Designing a minibinder against an N-acetyltransferase domain

An arginine at the end of a helix marks this site on the target, an N-acetyltransferase domain-containing protein. Nearby lie a strand and a loop bearing more positive charge.

The target sequence is: MLVTTTYLEQRSPDDIRPAKAPAEPIDVVRAENPTPEFTRFLYATVGGDWFWVDRLTWSHDQWVERLAKPMVEVWVAWSGGTPAGYVEFIGRSAEDTAVTSDPAPPSTSDTIQLEIASFGLLPGFLGRGIGGHLLTVGCQRAWSVHERWPGVPPVGRVWLHTCSLDGPAALGNYQARGFTPYHTKQTDEAMPPRTPGSWPGPSTSDGQLQT

The starting binder, 65 residues long, is: MPKREYRYFKTKEEARKFVLLFLYKDYGYPFDESLNTKFVSDDRVLVSLFYDEDEKEFVVFIERR

That arginine is the target's Arg177, and the binder approaches the surrounding surface with four strands. Every structure and binding outcome here comes from computation, not from experiment. Each trial is compared with the parent sequence, meaning the best design so far.

Problem: What is the expected binding outcome of F58Y?

Solution: Probably unchanged binding. Neither phenylalanine nor tyrosine at this position on the binder's fourth strand keeps in touch with the target, so the added hydroxyl has no evident partner there. The parent sequence stays.

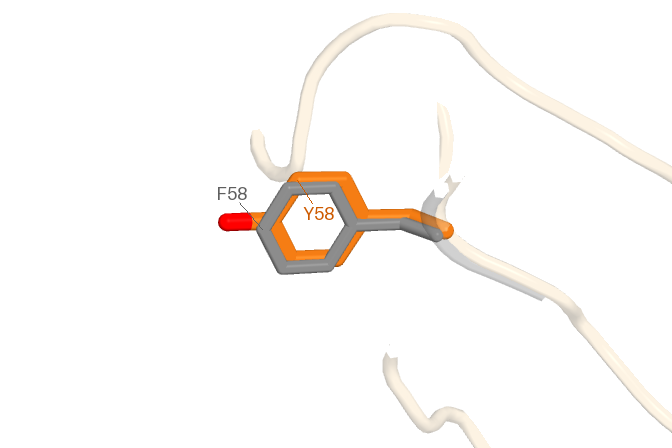
F58Y is shown with the old side chain in gray and the new one in orange; target residues, blue in other close-ups, are too distant to appear. These views use one predicted model apiece and draw its polar contacts as dashes; some don't hold up in repeat predictions, and the text doesn't count them.

Problem: Does D52N make the binder–target association less stable?

Solution: Yes, it is predicted to become far less stable. Asp52, on the binder's third strand, forms a salt bridge with the target's Arg17, and with asparagine the binder cannot be placed reliably. The two side chains are similar in size, which points to the lost negative charge as the cause. Asp52 stays.

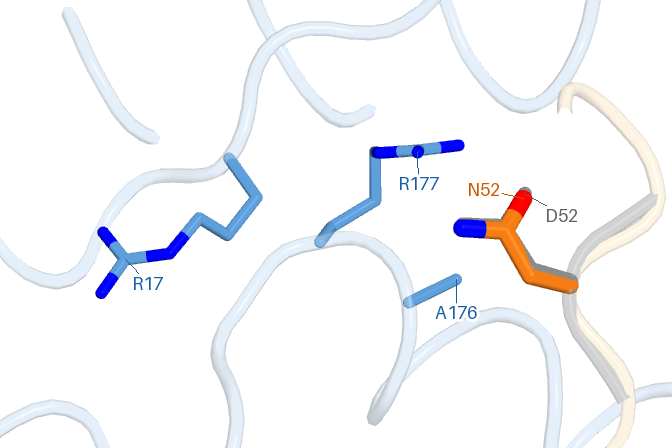
D52N is shown with target residues Arg17, Ala176 and Arg177.

Problem: Does R4K/R7K damage the interface?

Solution: No, it likely benefits binding. On the binder's first strand, Lys4 keeps the salt bridge that Arg4 makes with the target's Asp15, while position 7 has no lasting contact either way. A salt bridge between the binder's Glu63 and the target's Arg11 disappears. These contacts do not explain the gain, and neither substitution can be credited alone. Both enter the parent sequence.

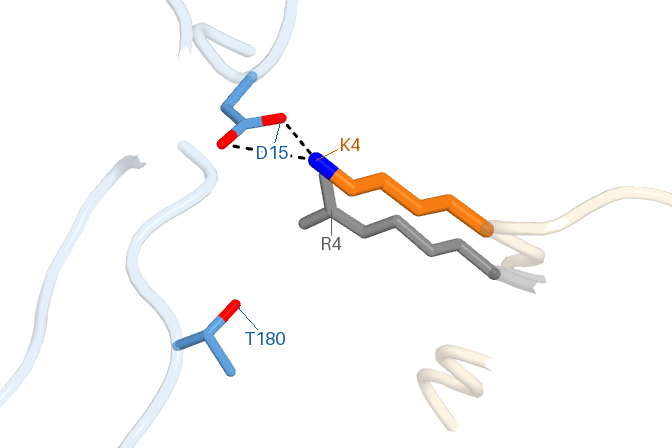
R4K is shown with target residues Asp15 and Thr180.

Problem: What is D54N expected to do to binding?

Solution: Probably diminish it. The binder's loop residue Asp54 rests against the target's Lys20, makes backbone-mediated hydrogen bonds with it, and forms a salt bridge with Arg177. Asparagine keeps part of the Lys20 contact and touches the target's Ala19, but offers Arg177 only a hydrogen bond.

Elsewhere, the target's Arg11 regains its bridge to the binder's Glu63 but sits near the like charge of the binder's Lys4. Losing the charge pair with Arg177 is a plausible main cost, and Asp54 stays.

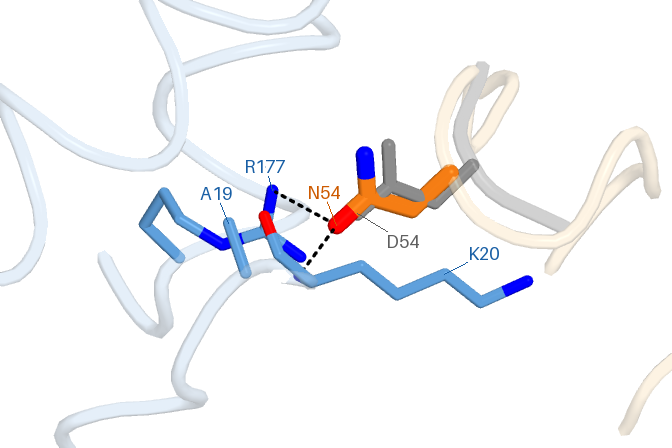
D54N is shown with target residues Ala19, Lys20 and Arg177.

Problem: Does Y51T make the association less stable?

Solution: Yes, the predicted loss is large. Tyr51, on the binder's third strand, only grazes the target's Gly172, yet the threonine variant has no dependable bound arrangement. So slight a contact does not explain this; the ring may instead support the binder's own fold. Tyr51 stays.

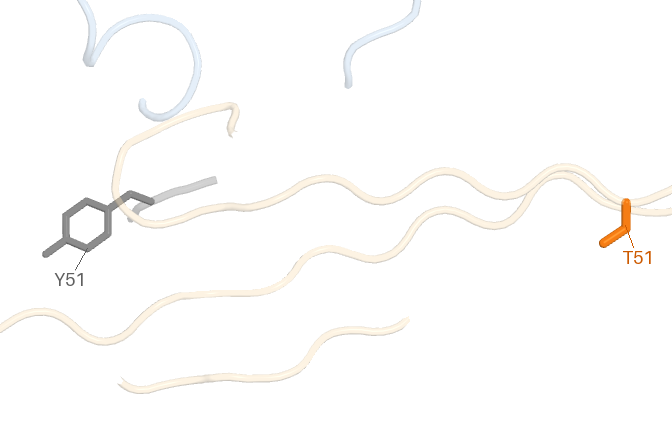
Y51T is shown laid onto the earlier design's pose, with no target residue close enough to draw.

Problem: Can we tell whether S48Q/D54L damages the interface?

Solution: Binding likely suffers badly. In the parent sequence, Ser48 on the third strand hydrogen-bonds to the target's Gln175, and the binder's Asp54 engages the target's Lys20 and Arg177. The variant's placement is uncertain. Glutamine may be too long for serine's role, and leucine cannot form a salt bridge, but their effects cannot be separated. Neither is kept.

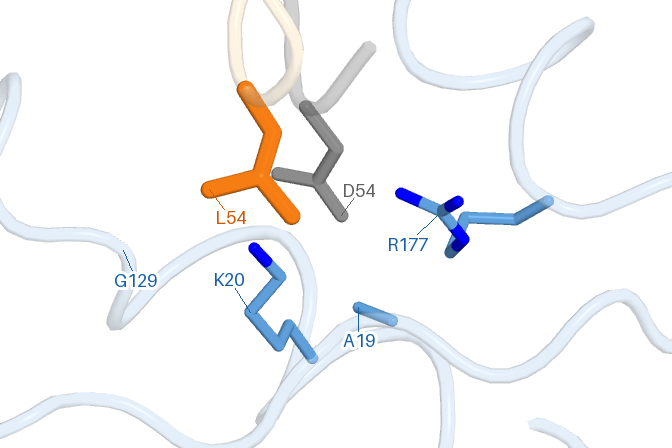
D54L is shown with target residues Ala19, Lys20, Gly129 and Arg177.

Problem: What is the expected binding outcome of D52M?

Solution: Probably much diminished binding. In the current parent sequence, Asp52 only brushes the target's Ala176. Methionine packs against that alanine, and the binder's Glu53 and Glu55 pick up contacts with the target's Ala169 and Arg177, respectively. However, the binder's Asp54 loses its hold on the target's Lys20. As with asparagine, removing the charge at position 52 is costly, perhaps because aspartate helps position the adjoining loop. Asp52 stays.

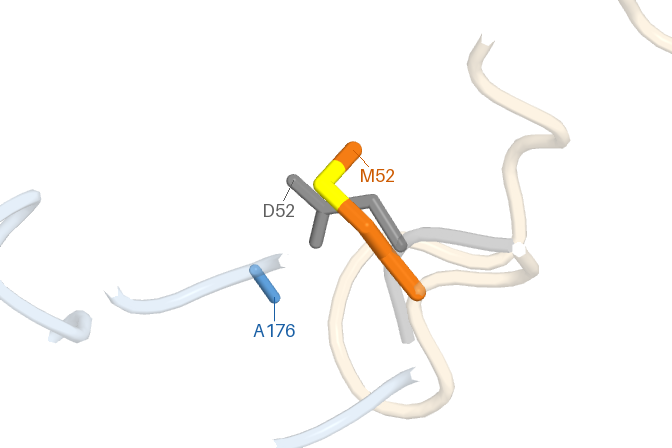
D52M is shown with target residue Ala176.

Problem: Does D54R destabilize the association?

Solution: Yes, it is predicted to do so severely. Like aspartate, the binder's Arg54 lies against the target's Lys20 and hydrogen-bonds to its backbone. But the hydrogen bond from its own backbone is gone, as is the salt bridge to the target's Arg177. Together with the milder loss from neutral asparagine, this suggests that the spot calls for a negative charge. The substitution is dropped.

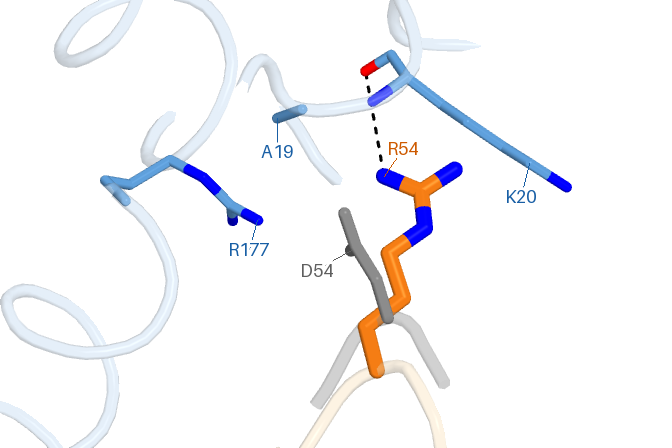
D54R is shown with target residues Ala19, Lys20 and Arg177.

Problem: Would F50S/F61Y damage the interface?

Solution: Yes, binding likely suffers greatly. The binder's Phe50, on the third strand, covers Gly172, Gln175 and Ala176 of the target helix, while its Phe61, on the fourth, leans on the target's Thr180. No convincing complex emerges for the variant. Serine removes a broad nonpolar surface and tyrosine adds a hydroxyl, but this trial cannot divide the blame. Both phenylalanines stay.

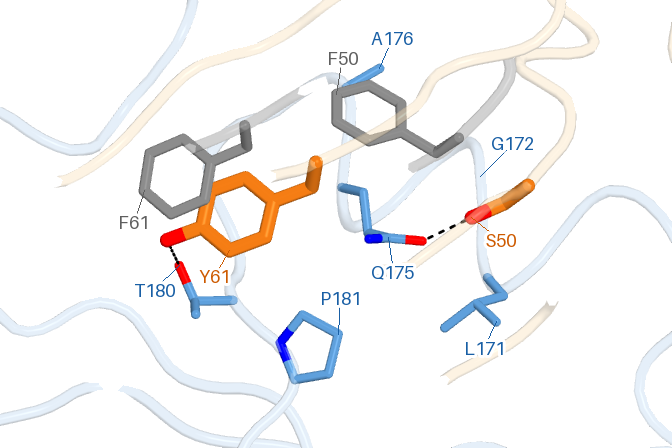
F50S/F61Y is shown with target residues including Gly172, Gln175, Ala176 and Thr180.

Problem: What should we expect from F50T?

Solution: Probably far weaker binding. With threonine replacing the ring that covers the target helix, the binder has no well-defined position. This time the change at position 50 stands alone. The target's Gly172 and Ala176 are small, presumably leaving a shallow surface that a ring can cover and a short, branched side chain cannot. Phe50 stays.

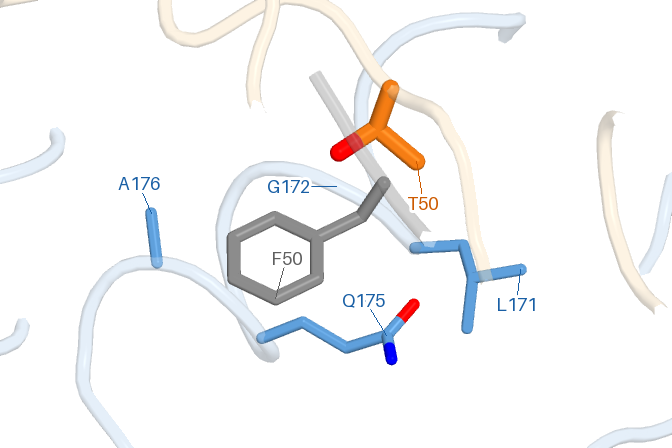
F50T is shown with target residues Leu171, Gly172, Gln175 and Ala176.

Problem: Does F39M make the association less stable?

Solution: No, it is predicted to become more stable. Phe39, on the binder's second strand, touches the target's Pro181 and Tyr182, whereas methionine keeps only Pro181. A flexible nonpolar chain may fit the proline more comfortably, though the contacts alone do not explain the gain. Met39 joins the parent sequence.

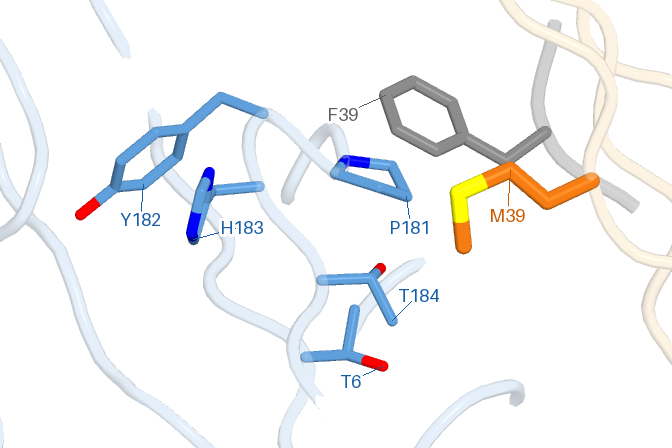
F39M is shown with target residues including Pro181, Tyr182 and Thr184.

Problem: Does F31Y harm the interface?

Solution: No, binding likely holds at about the same level. This binder loop position makes no persistent target contact with either ring, so the hydroxyl seems to matter little. The parent sequence keeps Phe31.

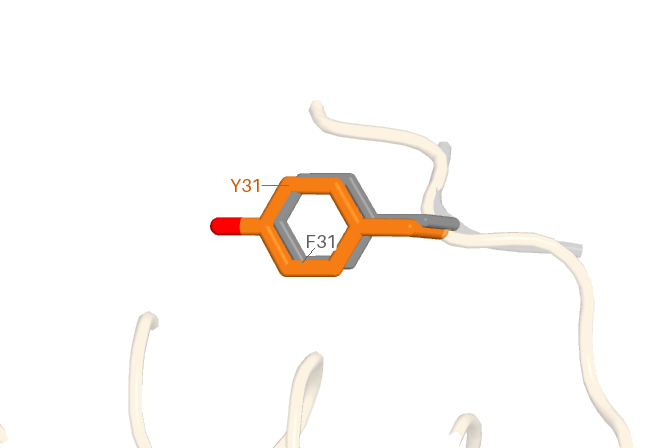
F31Y is shown with no target residue near enough to draw.

Problem: What is the expected binding outcome of F50N/E55W?

Solution: Probably greatly diminished binding. The binder gives up Phe50, its cover for the target helix, and Glu55, a loop residue that only skims the target's Lys20. Where the variant would sit is unclear. Losing the ring could be enough, judging by F50T, but the bulky tryptophan may contribute. Neither substitution is kept.

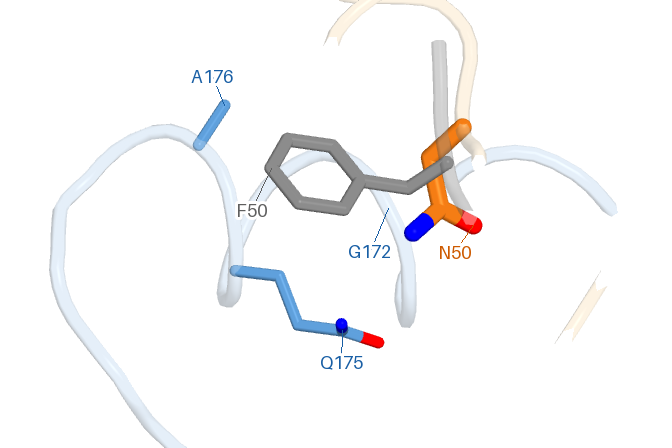
F50N is shown with target residues Gly172, Gln175 and Ala176.

Problem: Does E63Y make the association less stable?

Solution: No, the modelled association becomes more stable. Glu63, on the binder's fourth strand, has no salt bridge to the target in the current parent sequence and hardly reaches the target's Thr180. Tyrosine settles against that threonine, probably burying more of its surface. Tyr63 is carried forward.

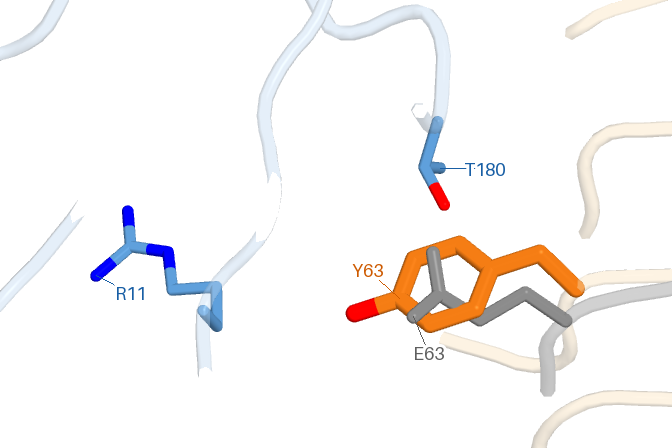
E63Y is shown with target residues Arg11 and Thr180.

Problem: Would K4R/E57K damage the interface?

Solution: No, binding likely stays about the same. The binder's restored Arg4 keeps the salt bridge to the target's Asp15 and adds hydrogen bonds to the target's Thr180 and Gly178 backbone. Position 57, on the binder's fourth strand, has no sustained contact before or after. Despite the extra hydrogen bonds, the pair brings no clear predicted gain and is not kept.

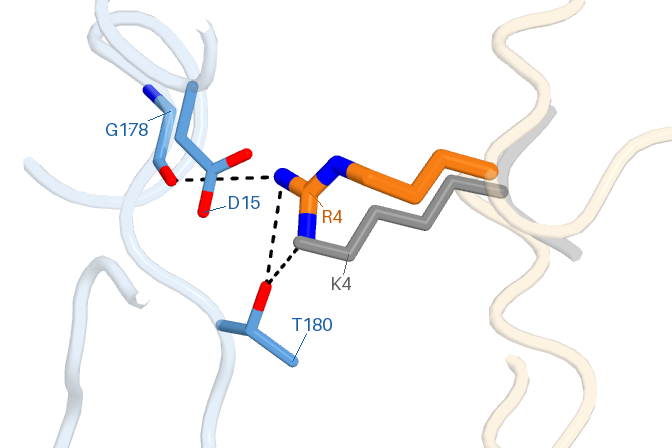
K4R is shown with target residues Asp15, Gly178 and Thr180.

The best design overall carries R4K/R7K/F39M/E63Y. It is predicted to bind far better than the starting binder, and its interface is modelled with confidence.

Its sequence is: MPKKEYKYFKTKEEARKFVLLFLYKDYGYPFDESLNTKMVSDDRVLVSLFYDEDEKEFVVFIYRR

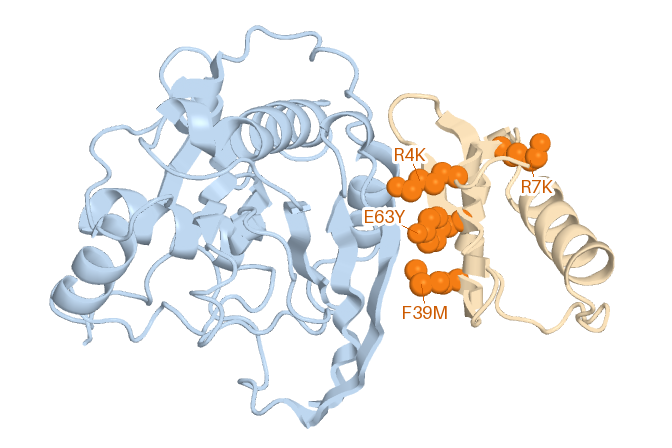
The final complex is shown with the target in pale blue, the binder in pale orange and the side chains that differ from the start as orange spheres.

For this target, the predictions favor an aromatic ring at binder position 50, lying over the target's Gly172, Gln175 and Ala176, and an aspartate at binder position 54, engaging the target's Lys20 and Arg177. Along the target strand they favor nonpolar packing, with the binder's Met39 and Leu46 against Pro181 and its Phe61 and Tyr63 against Thr180. The best design also pairs a positive charge at position 4 with the target's Asp15, its Ser48 with the target's Gln175, and its Tyr6 and Tyr8 with the target's Arg17, though no trial isolates the need for these contacts.

The predictions disfavor small polar side chains at binder position 50 and neutral or positive ones at position 54. They also favor keeping the binder's Tyr51 and Asp52, which appear to matter more than their light contact with the target would suggest.